Researcher: An arginine on one helix of bacterial muconolactone delta-isomerase, our target, sits among three aromatic side chains of a nanobody.

The target sequence is: MLFHVRMDVHLPHDLDPDVRADTVAREKAYSQRLQRAGKWPHLWRIAGEYSNISVFDVDSADELHDLLSALPLFPHMTIKVTPLATHPSKVTDALV

The starting nanobody is: EVQLVESGGGLVQAGGSLRLSCVASGITLSGRAMAWYRQPPGNERDWVATISDYFPLEADSVKGRFTVSRDNAKNTLYLQMNSLEPEDTATYYCWDNFSQIWGQGTLVTVSS

Predicted complex (target, then binder):
């Protein structure tokens, strides 16, 4: 199942710089694992914001919630999820 | 007040097994993402496994050898470590992602 996910990150300005660096490094490593596992096929920076547009490919909303809630940055995020369905105009096949 | 206390670390020979425990107080594990991290000597903390209400997820480097689990009735998180190798030597930490709290760690040493 595909889900469009917008994540907006709001780190506290007074967060200890070493804690911030550690959290960001763990976030990067965790997200890259999900991407390599095929759970997170699209990840894009929203230009000018500490935010992303993502697409997740998971088996259920429960799985999506588990993966998102485990992000090291999750306590600092506002997240919007939009479930996606197959569009009838999607090119599925058979050119030529 | 949230407290996480790890136990079960020690010295084990390569190929051996250990089970780590993390007892939580001041929180209920239900509805939380909990994780295991490890810090090898002289290195940064590295993610090992995460578990929430629905799914465990283990890092590829330990997949098939380590299993994360929990017992909500005992408010305890577990890490079953099998087929241990010297590269698994590290201090293992329990982590609550919601409160952003670390445990004090338990040392695992794997000898050849």
């Amino acid at each position: 199942m595909l889900f469009h996910v917008r994540m907006d990150v709001h780190l506290p300005h007074d967060l200890d710089p070493d804690v911030r660096a550690d959290t960001v490094a763990r976030e990067k490593a965790y997200s890259q694992r999900l991407q390599r596992a095929g759970k997170w096929p699209h990840l894009w920076r929203i230009a000018g914001e500490y935010s992303n547009i993502s697409v997740f490919d998971v088996d259920s909303a429960d799985e999506l919630h588990d993966l998102l809630s485990a992000l090291p940055l999750f306590p600092h995020m506002t997240i919007k999820v939009t479930p996606l369905a197959t569009h009838p105009s999607k090119v599925t096949d058979a050119l030529v | 007040e949230v407290q996480l206390v790890e136990s079960g670390g020690g010295l084990v020979q390569a190929g051996g097994s250990l089970r780590l425990s993390c007892v939580a107080s001041g929180i209920t594990l239900s509805g939380r993402a909990m994780a295991w991290y490890r810090q090898p000597p002289g290195n940064e903390r590295d993610w090992v496994a995460t578990i929430s209400d629905y799914f465990p997820l283990e890092a590829d480097s330990v997949k098939g050898r380590f299993t994360v689990s929990r017992d909500n009735a005992k408010n305890t998180l577990y890490l079953q470590m099998n087929s241990l190798e010297p590269e698994d030597t590290a201090t293992y930490y329990c982590w609550d992602n919601f409160s952003q709290i670390w445990g004090q760690g338990t040392l695992v040493t794997v000898s050849s």

Numbering runs sequentially along each chain, without an antibody scheme. What surrounds that arginine?

Modeller: The structures and binding outcomes here are all computed, not measured. The arginine is target R26, flanked by binder Y37, W95 and W102. The binder's CDR2 reaches the acidic target residues D62 and D66, while CDR3 meets the target from S69 to P75, where a helix gives way to a loop.

Researcher: In CDR2, binder T50 grazes target A70, while Y54 lies against target D62 and D66 and makes a backbone hydrogen bond with D66. Is T50S+Y54L worth pursuing for binding?

Modeller: No, it is predicted to bind worse, with no reliable placement on the target. Leucine may be a poor neighbour for two carboxylates, though the methyl lost at 50 could also matter.

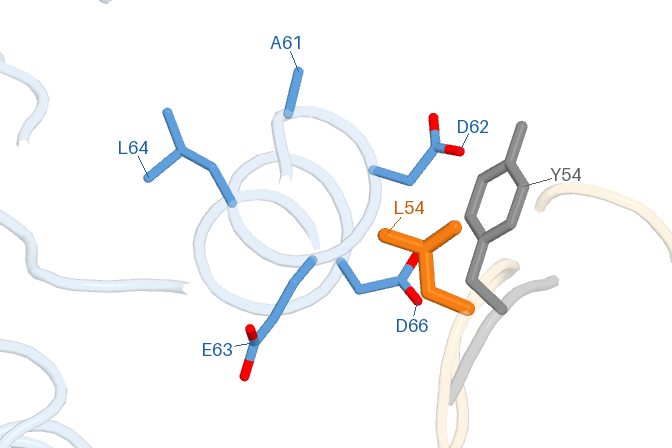
Y54L is overlaid on the earlier pose near target D62 and D66, with the old side chain gray, the new one orange and target residues blue. In every panel, a dashed line is a polar contact in that particular model; some don't hold up in repeat predictions, and the text doesn't count them.

Researcher: Binder D53 brushes target D66, Y54 rests on the acidic pair, and E58 makes a backbone hydrogen bond with target R33. How would D53K+Y54R+E58P change the interaction?

Modeller: It is predicted to strengthen it, so this becomes the working design. R54 forms salt bridges with target D62 and D66, K53 only brushes D66, and P58 keeps the bond to R33. Binder S52 and F55 lose their hydrogen bonds to D66. More positive charge facing an acidic patch is a plausible reason for the gain, though no mutation is isolated.

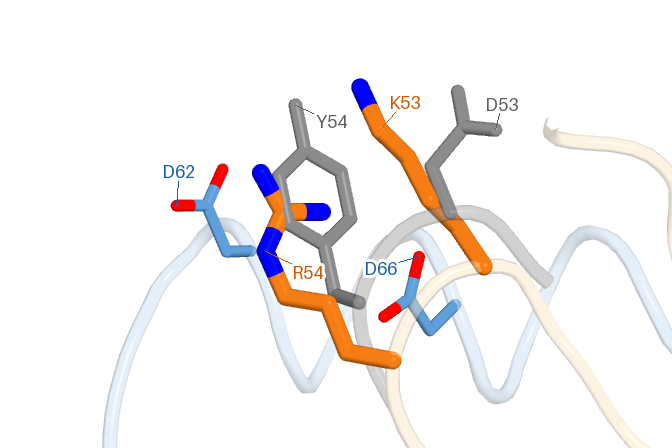
Y54R and D53K are shown with target D62 and D66.

Researcher: Binder F55 lies against target E63 and D66. In CDR3, N97 hydrogen-bonds to the backbone of target S69 and L71 and touches A70. Is F55K+N97L a stronger binder than the working design?

Modeller: No, it is predicted to be far weaker, without a dependable pose. Leucine's side chain cannot replace the amide's hydrogen bonds, and lysine gives up a flat packing surface. Either loss could be responsible.

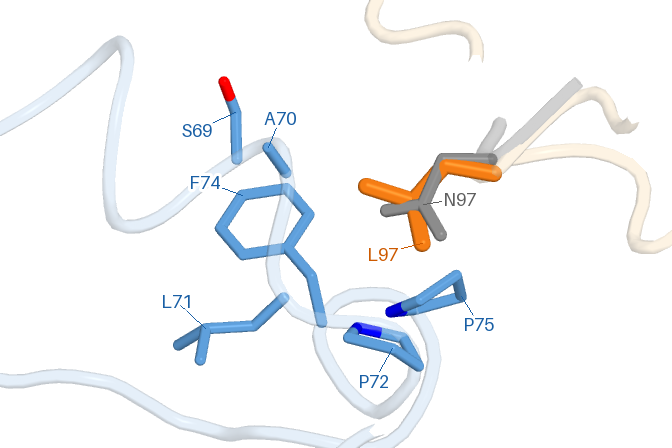
N97L is overlaid on the earlier pose beside target S69, A70 and L71.

Researcher: Binder T50 touches target Y30, S52 touches target D66, and L57 nestles against target Y30, R33 and L34. What does T50L+S52F+L57I do to binding?

Modeller: It sharply weakens predicted binding, and no convincing complex emerges. Two small residues grow substantially, so crowding against the target's helices is a reasonable guess.

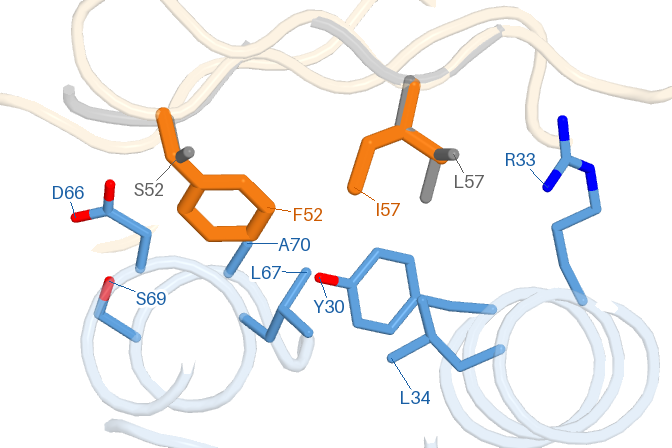
L57I and S52F are superimposed on the earlier pose near target Y30, L34 and D66.

Researcher: Binder S52 sits against target D66. In CDR3, F98 skims target P75 and S99 has no lasting contact. Should S52G+F98L+S99G be considered a downgrade?

Modeller: No, it is a predicted upgrade and becomes the working design. The new residues make little or no contact. However, binder K53 and F55 gain backbone hydrogen bonds with target D66, while R54 loses its salt bridge to that residue. Glycine may let CDR2 settle differently, but the CDR3 mutations could contribute too.

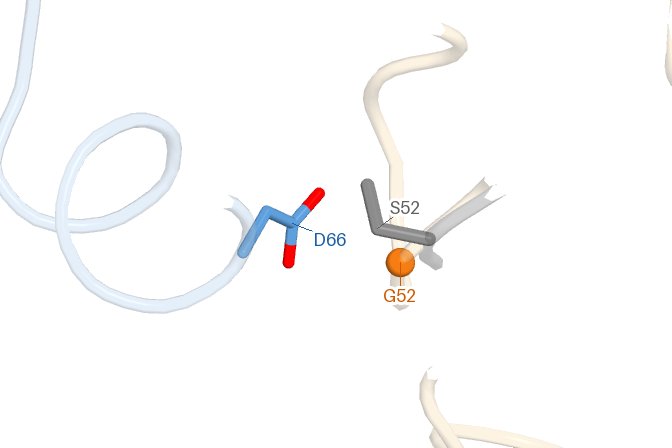
S52G is shown beside target D66.

Researcher: Binder K53 now has that backbone bond to target D66, W95 rests on target R26, and N97 bonds to the backbone of target S69 and L71. K53H+W95Y+N97I: keep or toss?

Modeller: Toss; predicted binding is much worse, and the pose is uncertain. Isoleucine has no polar group for the target backbone, tyrosine offers the arginine a smaller ring, and histidine carries less positive charge than lysine. Their effects cannot be separated.

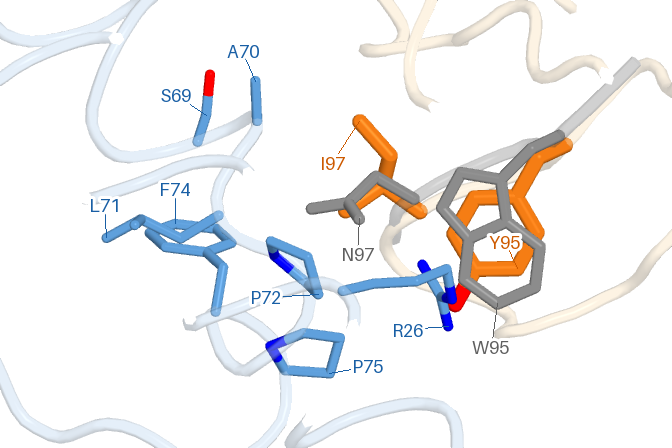
N97I and W95Y are shown with target R26, S69 and L71.

Researcher: Binder A33, in CDR1, touches target S69 and A70. F55 contacts target D62, E63 and D66, and P58 has its backbone bond to target R33. Is A33T+F55K+P58T worth pursuing?

Modeller: No, the prediction is far poorer, with no trustworthy docking. Lysine might seem suited to those acids, yet both variants containing F55K fare badly. The ring's packing may matter more than charge, or threonine may crowd position 33.

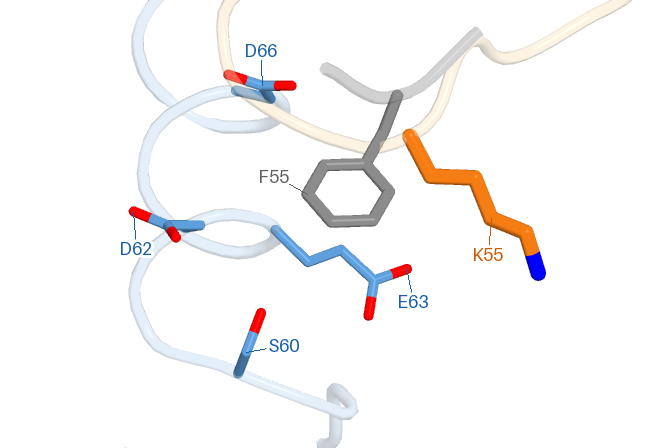
F55K is overlaid on the earlier pose near target D62, E63 and D66.

Researcher: Binder W95 leans on target R26, and L98 grazes target P75. Q100 touches P75 too and hydrogen-bonds to the backbone of target P72. How would W95E+L98Y+Q100N change the interaction?

Modeller: It is expected to weaken it greatly, leaving no clear binding arrangement. Glutamate could pair with arginine in principle, but it removes the broad ring that arginine can lie against. Asparagine, one carbon shorter than glutamine, may also fall short of P72.

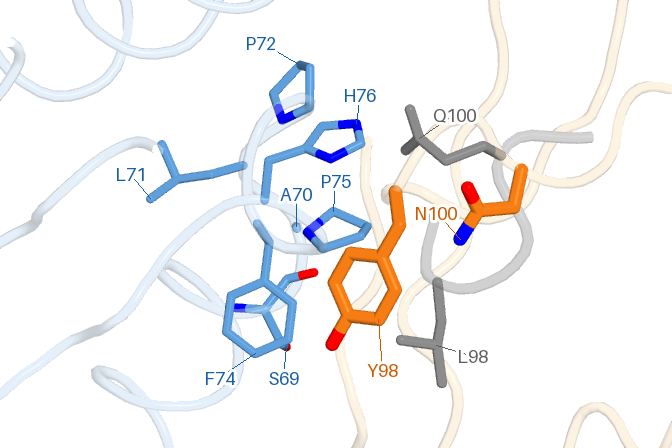
L98Y and Q100N are superimposed on the earlier pose beside target P72, F74 and P75.

Researcher: In CDR2, binder P56 makes no persistent contact, while P58 has the backbone bond to target R33. Is P56L+P58E a stronger binder than the working design?

Modeller: Yes, it is predicted to be stronger and takes over as the working design, with glutamate restored at 58. Neither new residue holds a contact. Binder F55 now packs against target L67 and A70, and R54 against D66, although the hydrogen bonds from binder Y37 to target R26 and from K53 to D66 disappear. Removing two prolines may free the loop to seat its phenylalanine better.

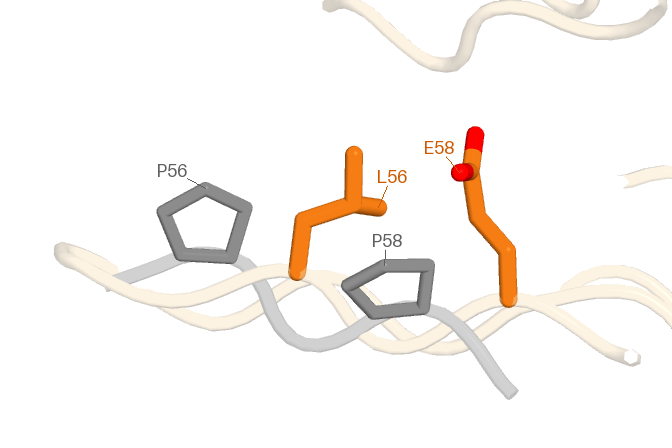
P58E and P56L are shown, with no target residue close enough to draw.

Researcher: Binder T50 lightly touches target Y30 and A70, and L98 now rests on target F74. What does T50V+L98I do to binding?

Modeller: It weakens predicted binding considerably. V50 packs against target Y30 and I98 still meets F74. Binder R54 loses its packing on target D66, but Y37 and L57 gain contacts, so the contacts do not explain a drop this large.

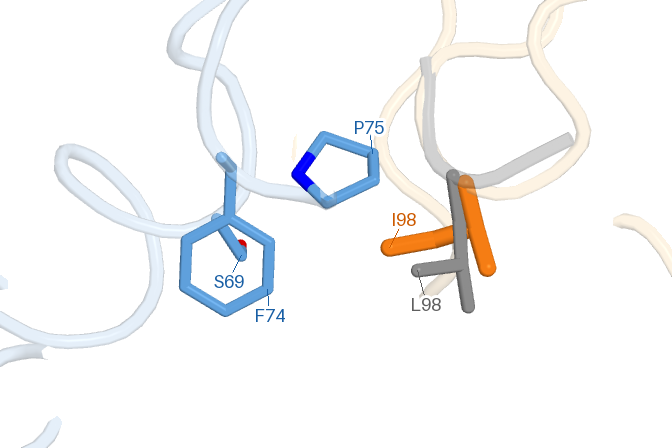
L98I is shown with target S69, F74 and P75.

Researcher: Binder A33 sits against target A70, W95 against target R26, and Q100 engages target P72 and P75. Is A33W+W95E+Q100I a downgrade?

Modeller: Yes, a large predicted downgrade, with no credible pose. Tryptophan probably needs more room than the alanine's spot offers. The variant also gives up the ring beside target R26 and the amide that bonds to P72.

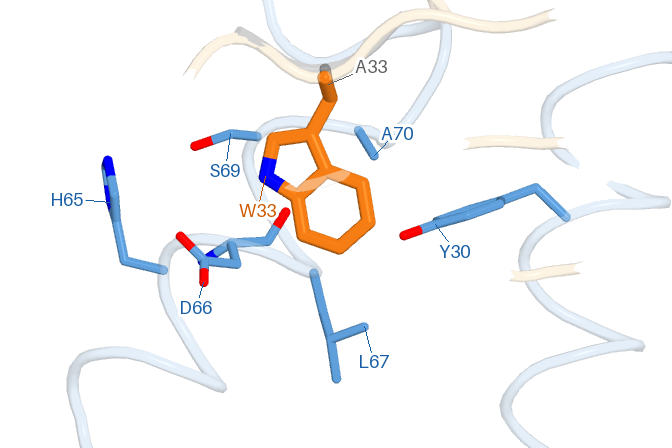
A33W is overlaid on the earlier pose near target Y30, S69 and A70.

Researcher: Binder R54 has salt bridges to both target D62 and D66 in the working design, and N97 bonds to the backbone of target S69 and L71. R54Y+N97Q: keep or toss?

Modeller: Toss; modelled binding falls steeply and the pose shifts. Y54 still lies on the acidic patch but cannot form salt bridges. Q97 bonds to the backbone of target A70 instead, and binder Q100 loses its hold on target P72 and P75. Both the lost charge and the longer amide may contribute.

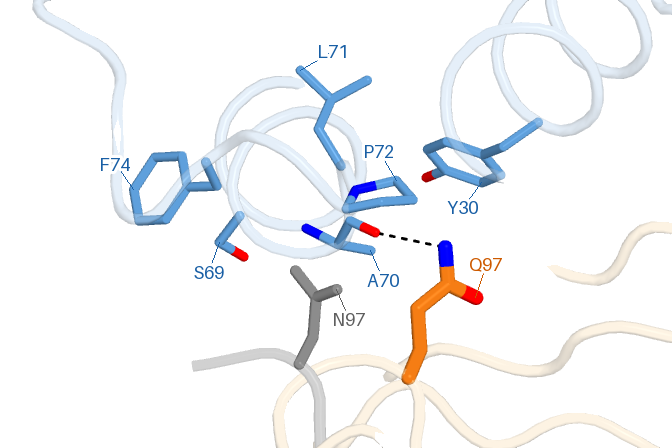
N97Q is shown with target S69, A70, L71 and P72.

Researcher: Binder F55 packs against target D66, L67 and A70, while N97 and Q100 bond to the target backbone at S69, L71 and P72. Is F55R+N97F+Q100E worth pursuing?

Modeller: No, it is predicted to bind far worse, and in a different pose. R55 forms a salt bridge with target D57, E100 forms one with target R33, and F97 lies against target R36 and A37. These new contacts apparently do not compensate for the original ones.

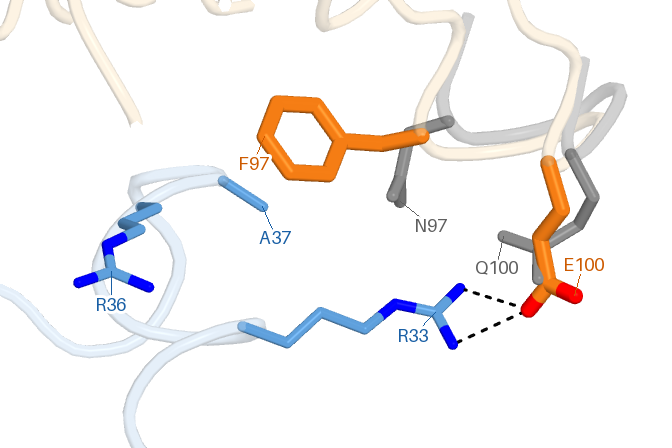
N97F and Q100E are shown near target R33, R36 and A37, with the old binder laid onto the new pose.

Researcher: Binder F55 spans target D66, L67 and A70, N97 bonds to target S69 and L71, and L98 rests on target F74. How would F55L+N97Q+L98A change the interaction?

Modeller: It would weaken it greatly, according to the prediction. Q97 keeps both hydrogen bonds, but L55 reaches only target L67, A98 has no stable contact, and binder Q100 loses its bond to target P72. Reduced packing is a likely factor, and keeping the bonds at 97 appears insufficient.

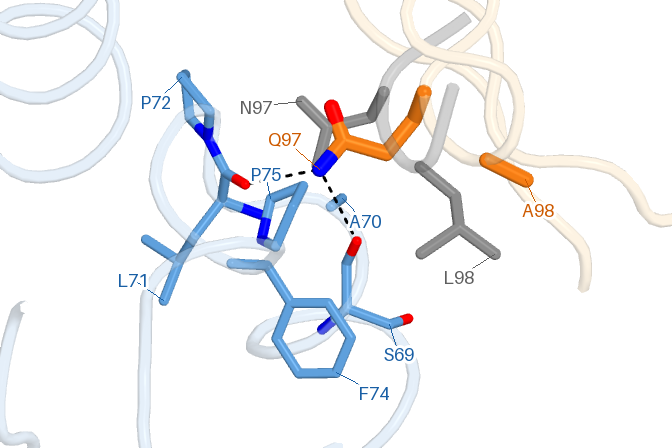
N97Q and L98A are shown with target S69, L71 and F74.

Researcher: Binder L57 grazes target Y30 and L34, W95 lies on target R26, and N97 bonds to target S69 and L71. Is L57R+W95Y+N97R a stronger binder than the working design?

Modeller: No, it is computed to be much weaker, with no settled pose. Two added arginines may be repelled by a face already bearing target R26 and R33, and the one at 97 may be too long for the asparagine's place.

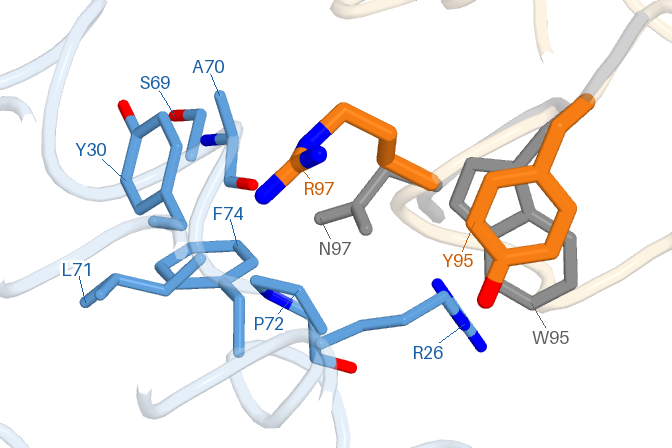
N97R and W95Y are overlaid on the earlier pose near target R26, S69 and L71.

Researcher: Binder N97 holds the backbone of target S69 and L71, and neighbouring L98 touches target F74. What does N97S+L98F do to binding?

Modeller: It weakens predicted binding heavily, and the placement is unreliable. Serine may be too short to bridge both backbone sites. Phenylalanine at 98 is compatible with the starting pose, which makes serine the likelier cause, though the surroundings have changed.

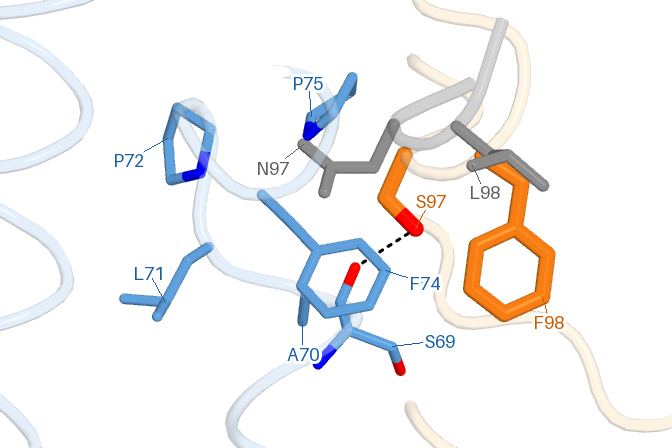
N97S and L98F are superimposed on the earlier pose beside target S69, L71 and F74.

Researcher: Which design is best overall?

Modeller: The one carrying S52G+D53K+Y54R+P56L+F98L+S99G. It is predicted to bind far better than the start, with moderate confidence in its interface.

Its sequence is: EVQLVESGGGLVQAGGSLRLSCVASGITLSGRAMAWYRQPPGNERDWVATIGKRFLLEADSVKGRFTVSRDNAKNTLYLQMNSLEPEDTATYYCWDNLGQIWGQGTLVTVSS

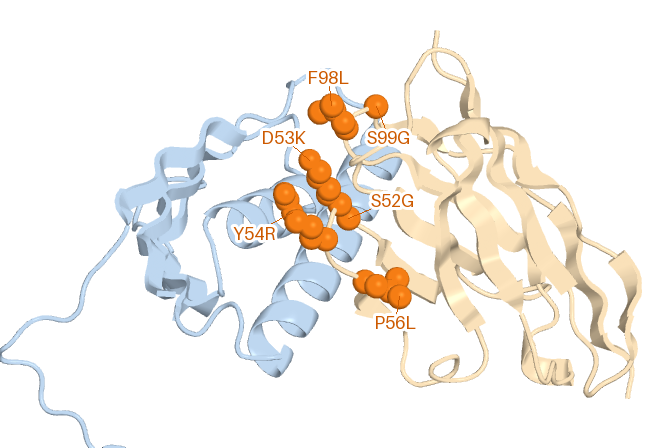
The final complex has the target in pale blue, the binder in pale orange and side chains that differ from the start as orange spheres.

Researcher: What does this target want from a binder?

Modeller: The predictions favor aromatic side chains at binder 37, 95 and 102 around target R26, and tryptophan at 47 against target R33. In CDR2, they favor arginine at 54 for target D62 and D66, and phenylalanine at 55 across target D66, L67 and A70. In CDR3, they favor asparagine at 97 and glutamine at 100 for the backbone of target S69, L71 and P72, with leucine at 98 against target F74.

They argue against bulk at binder 33, 50 and 52, and against trading the rings at 55 and 95 for charges. Every variant replacing N97 fares far worse, even with another amide. Because the mutations always come in combination, each preference for a single position remains an inference.